The most distinctive feature of this site is an arginine on the target that two acids of the antibody's heavy chain reach at once. It belongs to an MbcA/ParS/Xre-family antitoxin protein from Paraglaciecola, and the binder is an antibody Fv with a heavy chain (HC) and a light chain (LC).

The target sequence: MSIDMAPKAIIDYSFTSQSIRKLAADYGISLNKLASIIGCTSTKIYSKPIRLPTGPTQRLLQLSDLMCLATDYFGSVSRTKKWFVEYNLGLDAKPLQLCETVEGIKRVENSILRLAAGMTA

The starting binder, HC then LC: VH: EVQLQQSGAELVRPGASVKLSCTTSGFDGLPDIMHWVKQRPEQGLEWIGRLDTYDLVTKYDPKFQGKATITVDTSSNTAYLHLSSLTSEDTAVYYCDGIDEQTAMMYWGPGTSVTVSS VL: DIVMTQSPSSLTVTTGEKVTMTCKSSQSLYSSSYKHNALTWYQQKPGQSPKLLIYWASDRYSGVPDRFTGSGSGTDFTLSISGVQAEDLAVYYCQNGKDDTITFGAGTKLELK

Predicted structure:
């Protein structure tokens, strides 16, 4: 008789309405714009309870992690928002605009890591 | 083709003060973060301090507290390094470097030679 | 202050050889906030300003040839140059950037022949 293993806990990362609204506010965008960026309909992001497909959920996690990294570097949400929405010559885009793809999020992350690498040129 | 430009060589007497300048060419403005670095041939590189041009906050290495002061003139887009009470130990090349947060590009100045002679 | 110790102080090699130099810090340079080691390598050719080579211990800066490799973590870091070329004649400095402290190693001078 095989040993009956307890099922592993499924860690289901769920966003609350409050956390999603805070993330949109931190980026300086509307909830509709956030829905567009993560690739879901406005109906899904306003639903109660919020239930997002795996793709948009992954994109929200990436955006949340990126905002944490950025505020650690810039020191405030206000300064971070300004950087995300202004045209960035090195990226040839607004950083927020690049966040529509996984590759774009990586480019923005690497730009912040380069800035945070220290004092030098 | 953004570049940093630094003021010319200085020959000064002990006890005097000197004011070194650093500015940009190729665009209007200063980098968002600027550092000053001292280099003596036998001592290598020493960080003096930094300036955040957004909020004008400075930070210095403790060895340079009281020796160095970093300021900026926003009307001329010029950063300055002020060195006071000069001694022979202040004879060095002084570099400014800058980071542009909108490009993530780093720029070096060519250095300014300061010679303190008795 | 975090003390940065580079070795050796100088190297003499022929073109095409592989060189390795080390940098040791008195404290760990790992940043949990950035999940990287705050160690930077610079190249300074004679008569020139320093140039950034490697940041976060292993990331090559824009335009740096593949022959330059940074590695290590914690307190022990290495810069390697595979197939040294004449243009690599320089002094190489490591720099600590942890917790807003900025200190440099004394440098490793690379000479040809």
């Amino acid at each position: 008789m095989s040993i009956d293993m307890a099922p592993k806990a499924i860690i289901d990362y769920s966003f609350t309405s409050q956390s999603i609204r805070k993330l949109a506010a931190d980026y300086g965008i509307s909830l509709n714009k956030l829905a567009s960026i993560i690739g879901c309909t406005s109906t899904k992001i306003y639903s109660k309870p919020i239930r997002l497909p795996t793709g948009p959920t992954q994109r929200l996690l990436q955006l949340s992690d990126l905002m944490c990294l950025a505020t650690d570097y810039f020191g405030s949400v206000s300064r971070t928002k300004k950087w995300f929405v202004e045209y960035n010559l090195g990226l040839d885009a607004k950083p927020l605009q690049l966040c529509e793809t996984v590759e774009g999020i990586k480019r923005v992350e690497n730009s912040i890591l380069r800035l945070a690498a220290g004092m030098t040129a | 083709e953004v570049q940093l430009q630094q003021s010319g060589a200085e020959l000064v007497r002990p006890g005097a003060s000197v004011k070194l300048s650093c500015t940009t060419s190729g665009f209007d403005g200063l980098p968002d973060i600027m550092h000053w670095v001292k280099q003596r041939p036998e001592q290598g590189l020493e960080w003096i301090g930094r300036l955040d041009t957004y909020d004008l906050v400075t930070k210095y290495d403790p060895k340079f507290q009281g020796k160095a002061t970093i300021t900026v003139d926003t009307s001329s887009n010029t950063a300055y390094l002020h060195l006071s009470s000069l001694t022979s130990e202040d004879t060095a090349v002084y570099y400014c470097d800058g980071i542009d947060e909108q490009t993530a590009m780093m720029y070096w100045g060519p250095g300014t030679s300061v010679t303190v002679s008795s | 202050d975090i003390v940065m110790t580079q070795s050796p102080s100088s190297l003499t090699v022929t073109t095409g050889e592989k060189v390795t130099m080390t940098c040791k810090s008195s404290q760990s340079l790992y940043s949990s906030s950035y999940k990287h080691n705050a160690l930077t390598w610079y190249q300074q050719k004679p008569g020139q300003s320093p140039k950034l080579l490697i940041y976060w211990a292993s990331d090559r800066y824009s335009g740096v040839p593949d022959r330059f490799t940074g590695s290590g973590s914690g307190t022990d870091f290495t810069l390697s140059i595979s197939g040294v070329q004449a243009e690599d004649l320089a002094v190489y400095y490591c720099q600590n950037g942890k917790d807003d402290t900025i200190t440099f190693g004394a440098g490793t001078k690379l000479e040809l022949k």

Residues are numbered sequentially along each chain shown, not by an antibody scheme. Every structure and every effect on binding described here was computed, the effects from how a structure prediction model scored the interface; nothing was measured.

The arginine is target Arg79. In the starting model it formed salt bridges with HC Asp52 and HC Glu101, and Glu101 also hydrogen-bonded to target Tyr73. Beside it, HC CDR-H3 followed the target loop from Asn88 to Leu91. The LC covered a greasier helical surface built from target Leu69, Leu113, Ala116 and Ala117, while both chains approached the helix end around Met119.

The first candidate carried HC A104L, in CDR-H3. If A104L was applied to the binder, binding was predicted to go up. Ala104 had packed on target Ser111, Arg114 and Leu115; Leu104 packed on Gly90, Leu91, Ser111 and Leu115, and the backbone of HC Glu101 gained a hydrogen bond to Asn88. The larger nonpolar side chain probably helped by covering more of the loop. A104L was kept.

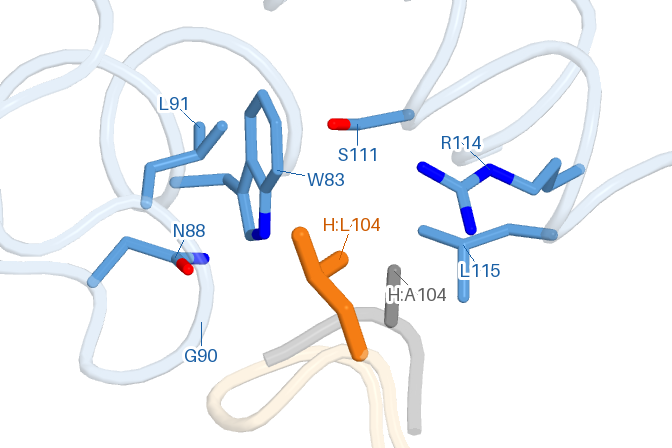
HC A104L, with the old side chain in gray, the new one in orange and target residues Trp83, Asn88, Gly90, Leu91, Ser111, Arg114 and Leu115 in blue. These views use one predicted model apiece and draw its polar contacts as dashes; only those that persist from model to model count as bonds in the text.

Two positions along CDR-H3, the next edit was HC M106F. M106F was predicted to make binding stronger. Met106 had held no lasting contact with the target, whereas Phe106 packed on target Arg114 and Gly118, and LC Ser62 gained a hydrogen bond to Arg114. A likely reason is that the broad aromatic ring filled space the methionine had left unused. M106F joined A104L in the best design so far.

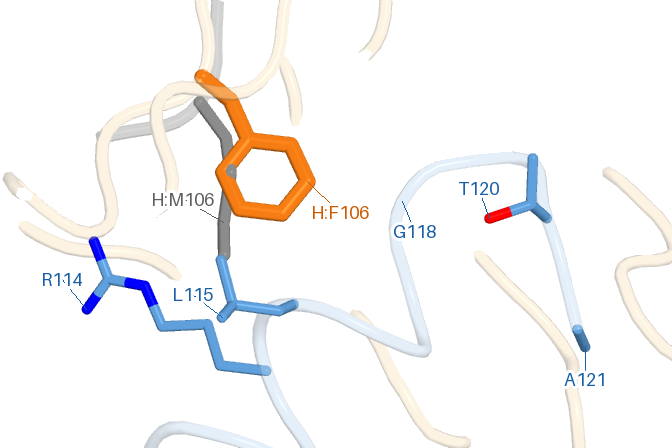
HC M106F beside target residues Arg114, Leu115, Gly118, Thr120 and Ala121.

The next candidate paired two CDR-H3 edits, HC L104A/M105E, restoring the original alanine at 104 and placing an acid next to it. Checked in silico, it looked like a severe binder downgrade. Ala104 lost the packing on target Gly90, Leu91 and Ser111, and the Glu101 backbone bond to Asn88 disappeared. Glu105 did form a salt bridge with Arg114, where Met105 had made only marginal contact. The new charge pair evidently did not make up for the loss, though the pair alone cannot divide the blame. Neither edit was kept.

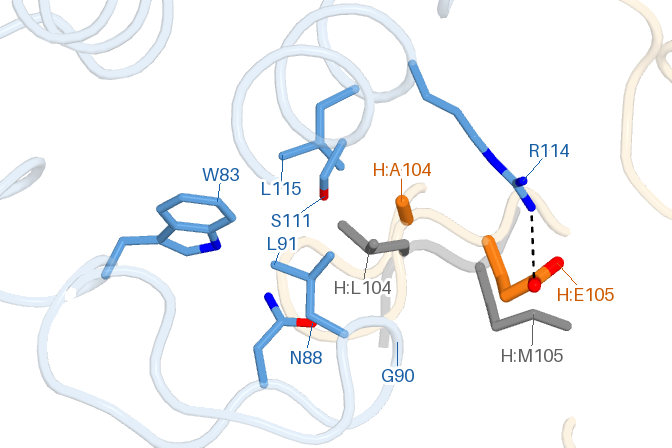
HC L104A/M105E near target residues Trp83, Asn88, Gly90, Leu91, Ser111, Arg114 and Leu115.

HC F106T was then combined with LC Y34I, in CDR-L1. Engagement of the target by the F106T/Y34I variant was predicted to wane sharply. Thr106 no longer held Arg114 and Gly118, and the LC Ser62 bond to Arg114 was lost. Tyr34 had packed on target Leu69, Leu113 and Ala116; Ile34 only grazed Leu113. Both edits removed an aromatic ring and its contacts, a plausible common cause, but their shares could not be separated. The best design so far was unchanged.

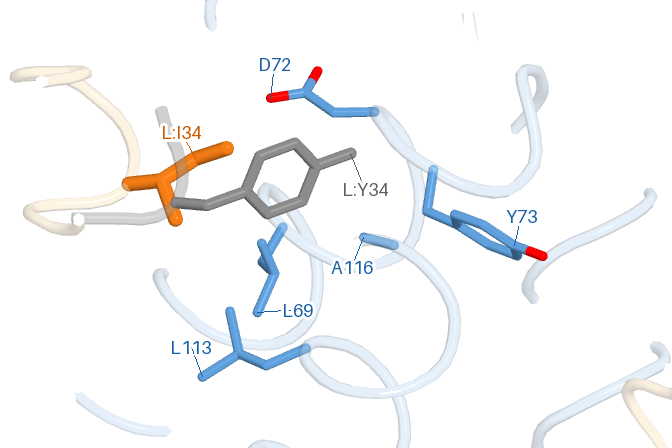
LC Y34I among target residues Leu69, Asp72, Tyr73, Leu113 and Ala116.

Two LC edits came next: W56Y in CDR-L2 and I102W in CDR-L3. If W56Y/I102W was applied to the binder, binding was predicted to stay flat. Tyr56 kept the side-chain hydrogen bond to the backbone of target Leu113 and added one to Ala117, but lost packing on Ala116. Trp102 moved its packing from Met119 to Gly118. Gains and losses may simply have offset each other. Neither edit was carried forward.

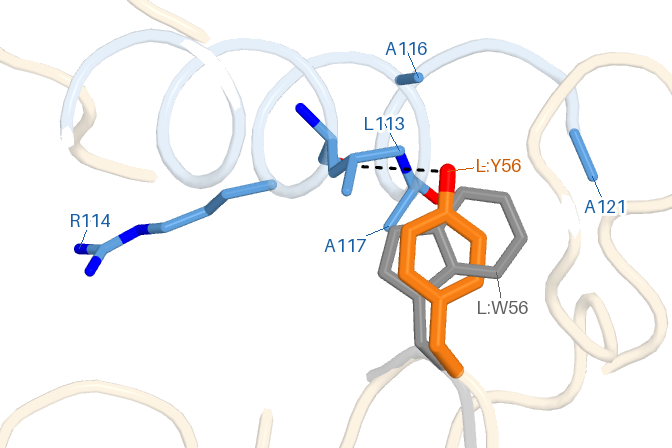
LC W56Y with target residues Leu113, Arg114, Ala116, Ala117 and Ala121.

The following candidate joined HC R50N, in CDR-H2, to LC S33N, in CDR-L1. R50N/S33N was predicted to make binding no different. Neither Arg50 nor Asn50 held a steady target contact. Ser33 had lightly touched Leu69, and Asn33 did little more, brushing Leu69 and Asp72. With so little contact before or after, a flat result is unsurprising. Both original residues stayed.

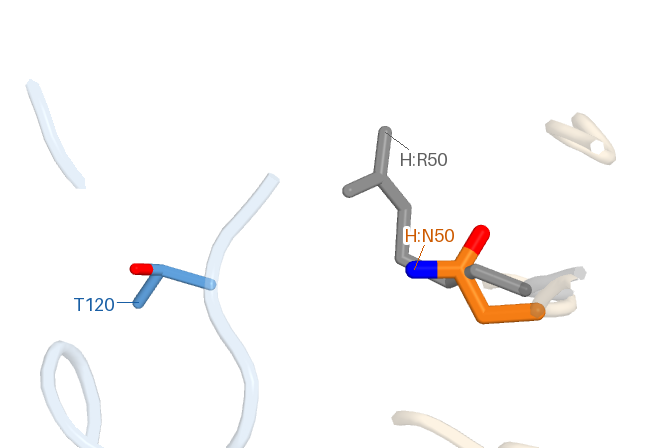
HC R50N, drawn with target residue Thr120.

HC G29K, in CDR-H1, was tried together with LC Y34F. Checked in silico, the pair looked like a binder upgrade. Position 29 had no steady target contact with either residue. Phe34 kept the packing of Tyr34 on target Leu69, Leu113 and Ala116 and added Asp72. Dropping the polar hydroxyl while keeping the ring may suit this mostly nonpolar patch, but the pairing leaves the credit unassigned. Both edits entered the best design so far.

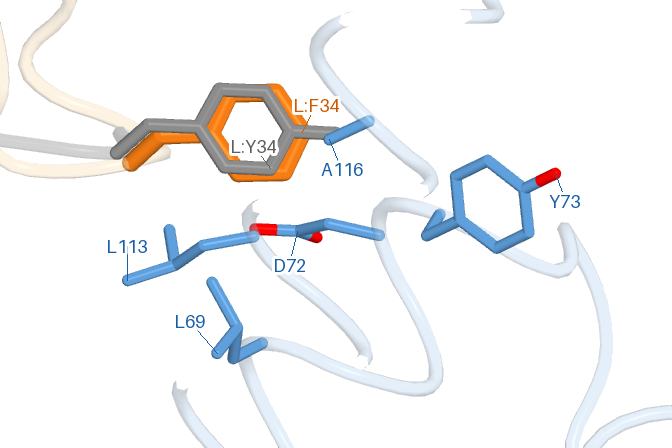
LC Y34F with target residues Leu69, Asp72, Tyr73, Leu113 and Ala116.

The next edit was LC G97P, in CDR-L3. Engagement of the target by the G97P variant was predicted to persist unchanged. Gly97 had only brushed target Thr120; Pro97 packed on Met119 and made a backbone-to-backbone hydrogen bond with Thr120. The side chain of LC Lys98 also gained hydrogen bonds to the backbone of Ala116 and Gly118. The contacts do not explain why these additions brought no predicted benefit. Gly97 was retained.

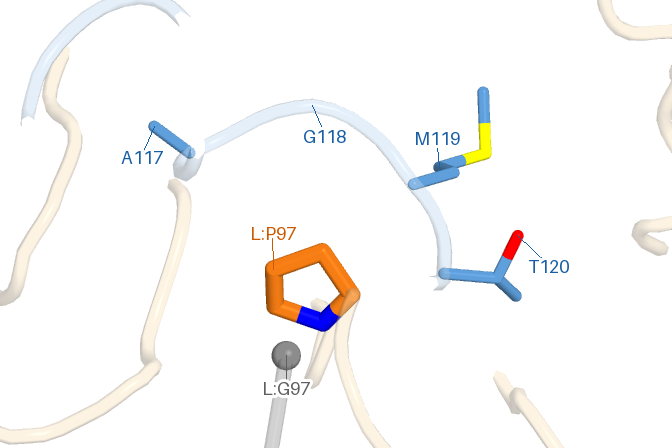
LC G97P near target residues Ala117, Gly118, Met119 and Thr120.

The acid facing Arg79 changed next, with HC E101L in CDR-H3. If E101L was applied to the binder, binding was predicted to go down steeply. Leu101 still packed on target Tyr73, Phe74 and Leu115, and its backbone still bonded to Trp83 and Asn88. What vanished was the side-chain hydrogen bond to Tyr73 and the salt bridge with Arg79, along with the LC Ser62 bond to Arg114. Loss of the negative charge opposite Arg79 is the likeliest reason. Glu101 stayed.

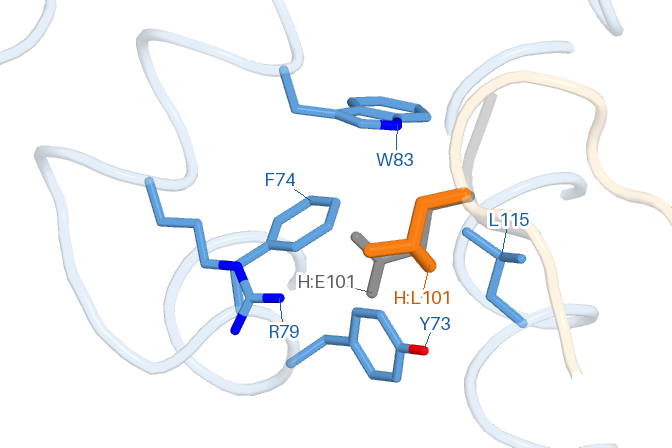
HC E101L facing target residues Tyr73, Phe74, Arg79, Trp83 and Leu115.

The same HC position was changed again in E101Y, now alongside LC F34I. E101Y/F34I was predicted to make binding much weaker. Tyr101 kept the packing and backbone bonds of Glu101 but not its salt bridge with Arg79 or its hydrogen bond to Tyr73. Ile34 merely skimmed Leu69 and Leu113, where Phe34 had packed firmly. The losses of charge on one chain and of an aromatic ring on the other probably both mattered, in unknown proportion. Neither edit was adopted.

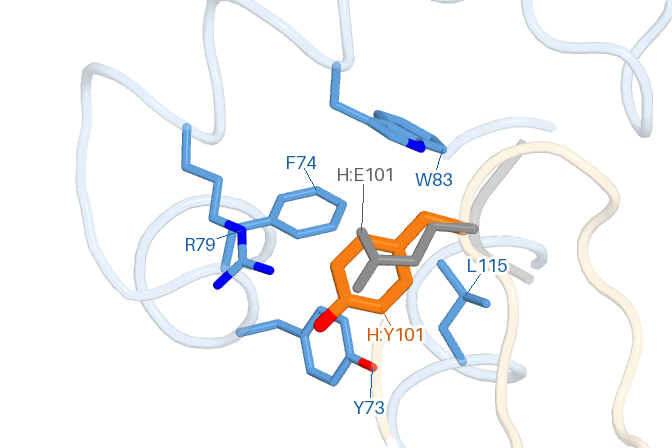
HC E101Y with target residues Tyr73, Phe74, Arg79, Trp83 and Leu115.

HC D52E, in CDR-H2, lengthened the other acid that reached Arg79. Checked in silico, it looked like a wash. Glu52 lost the salt bridge with Arg79 and only grazed target Met119. Elsewhere, HC His35 packed on Thr120 and HC Ile99 on Arg114, while HC Thr103 lost its packing on Leu89. Arg79 still had Glu101 as a partner, which may be why the loss cost so little. Asp52 remained in the best design so far.

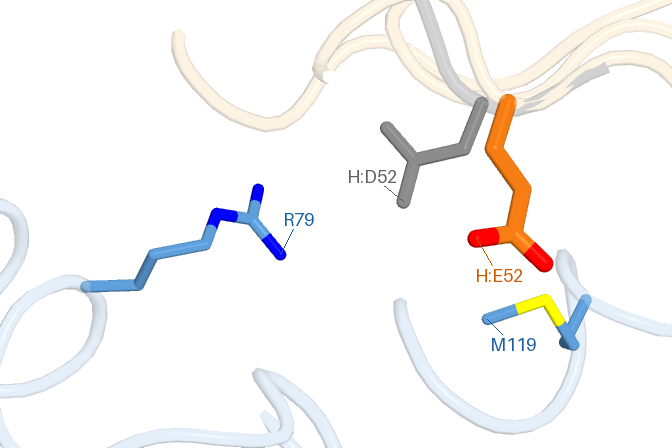
HC D52E beside target residues Arg79 and Met119.

A candidate with two larger CDR-H3 side chains followed, HC E101W/T103F. Engagement of the target by the E101W/T103F variant was predicted to wane. Trp101 retained the hydrogen bond to Tyr73, the packing and the backbone bonds, but not the salt bridge with Arg79. HC Asp55 formed a salt bridge with that arginine instead, and Phe103 packed on Leu89 much as Thr103 had. The missing charge at 101 again offers a reasonable explanation, though T103F may have contributed. Both edits were dropped.

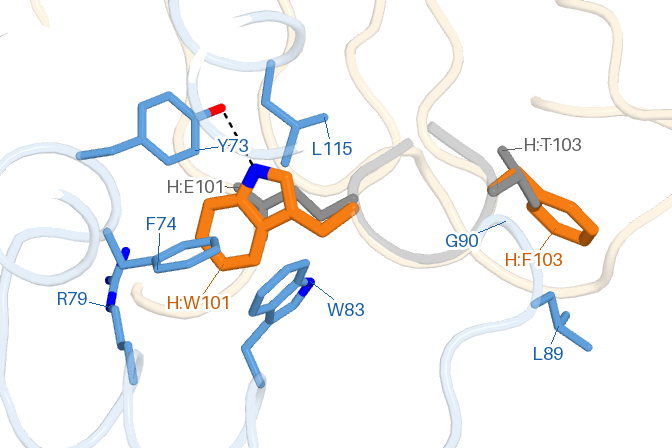
HC E101W/T103F with target residues Tyr73, Phe74, Arg79, Trp83, Leu89, Gly90 and Leu115.

LC F34A then changed position 34 on its own. If F34A was applied to the binder, binding was predicted to go down by a wide margin. Phe34 had packed on target Leu69, Asp72, Leu113 and Ala116; Ala34 only touched Leu69 and Leu113 in passing. The small side chain probably left much of this patch uncovered. Phe34 was kept.

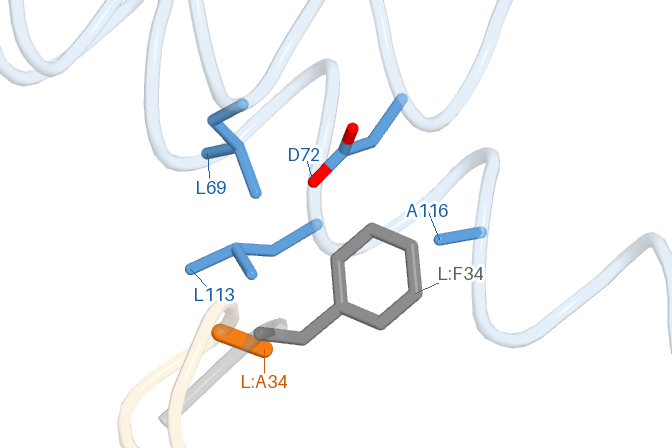
LC F34A with target residues Leu69, Asp72, Leu113 and Ala116.

HC Y54F, in CDR-H2, was combined with a return to HC L104A. Y54F/L104A was predicted to make binding far weaker. Phe54 packed on target Arg79 just as Tyr54 had. Ala104 again gave up Gly90, Leu91 and Ser111, and the Glu101 backbone bond to Asn88 was lost with them. The shortened side chain at 104 is the more visible change, but Y54F was not tested apart from it. The best design so far stood.

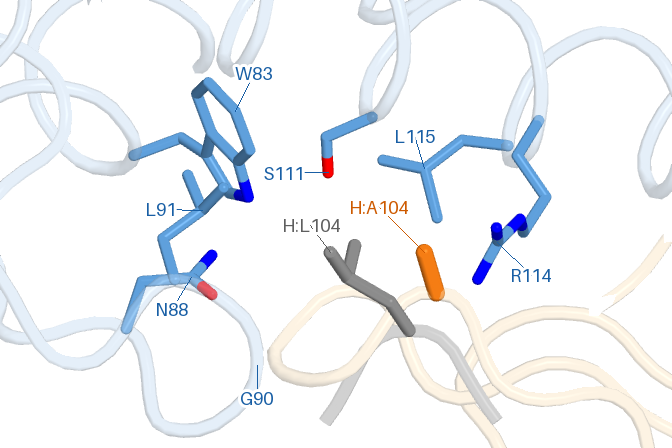
HC L104A near target residues Trp83, Asn88, Gly90, Leu91, Ser111, Arg114 and Leu115.

The next candidate joined HC D52T to LC I102L. Checked in silico, it looked like a binder upgrade. Thr52 gave up the salt bridge with Arg79 and packed on target Met119, while Leu102 packed on Thr120, which Ile102 had only brushed. HC Ile33 also gained packing on Tyr73 and Gly118, and HC His35 on Thr120. Closer packing around the helix end may explain the gain, but the two edits cannot be ranked. Both were carried forward.

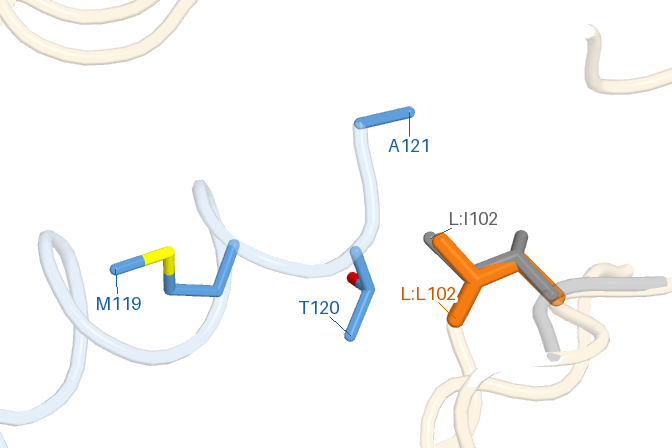
LC I102L with target residues Met119, Thr120 and Ala121.

LC S33A removed a small polar group from CDR-L1. Engagement of the target by the S33A variant was predicted to persist unchanged. Ser33 and Ala33 alike made only fleeting contact with target Leu69 and Asp72, so the hydroxyl probably had little to contribute. Ser33 stayed.

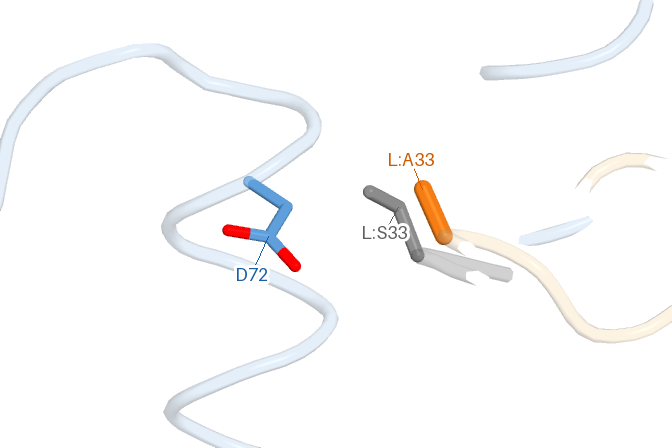
LC S33A beside target residue Asp72.

The overall best was therefore the design carrying HC G29K, D52T, A104L and M106F with LC Y34F and I102L, predicted to bind far more strongly than the start.

Its sequence, HC then LC: VH: EVQLQQSGAELVRPGASVKLSCTTSGFDKLPDIMHWVKQRPEQGLEWIGRLTTYDLVTKYDPKFQGKATITVDTSSNTAYLHLSSLTSEDTAVYYCDGIDEQTLMFYWGPGTSVTVSS VL: DIVMTQSPSSLTVTTGEKVTMTCKSSQSLYSSSFKHNALTWYQQKPGQSPKLLIYWASDRYSGVPDRFTGSGSGTDFTLSISGVQAEDLAVYYCQNGKDDTLTFGAGTKLELK

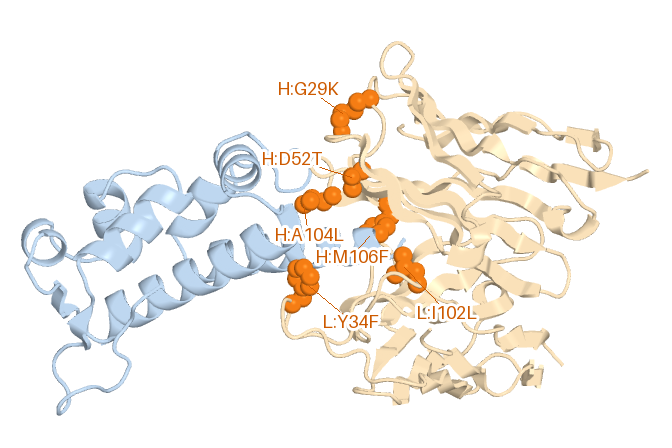
The whole final complex, target in pale blue and binder in pale orange, with the side chains that differ from the start shown as orange spheres.

What the predictions favor is, first, an acid at HC 101 facing target Arg79 and Tyr73. Leucine, tyrosine and tryptophan there all came with weaker predicted binding, although only leucine was tried alone. The acid at HC 52 looked dispensable while Glu101 remained: glutamate was neutral, and threonine belonged to an improved pair.

In CDR-H3, HC 104 favors a nonpolar side chain large enough to reach Gly90 and Leu91. Leucine helped on its own, and both returns to alanine, each with a companion edit, fared far worse. HC 106 favors phenylalanine against Arg114 and Gly118; threonine there was tried only in a losing pair. Adding an acid at HC 105 to catch Arg114 did not rescue the loss of Leu104.

On the LC, position 34 calls for an aromatic ring over Leu69, Leu113 and Ala116. Alanine alone was very costly, isoleucine appeared in two poor pairs, and phenylalanine may improve on tyrosine. Leucine at LC 102 is a reasonable choice near Thr120, though its benefit was never separated from D52T. LC 33 tolerated small changes and offers little leverage.

The main things to avoid are giving up the charge at HC 101, shrinking HC 104 or LC 34, and assuming that an extra contact, such as those gained with LC G97P, must raise the predicted affinity.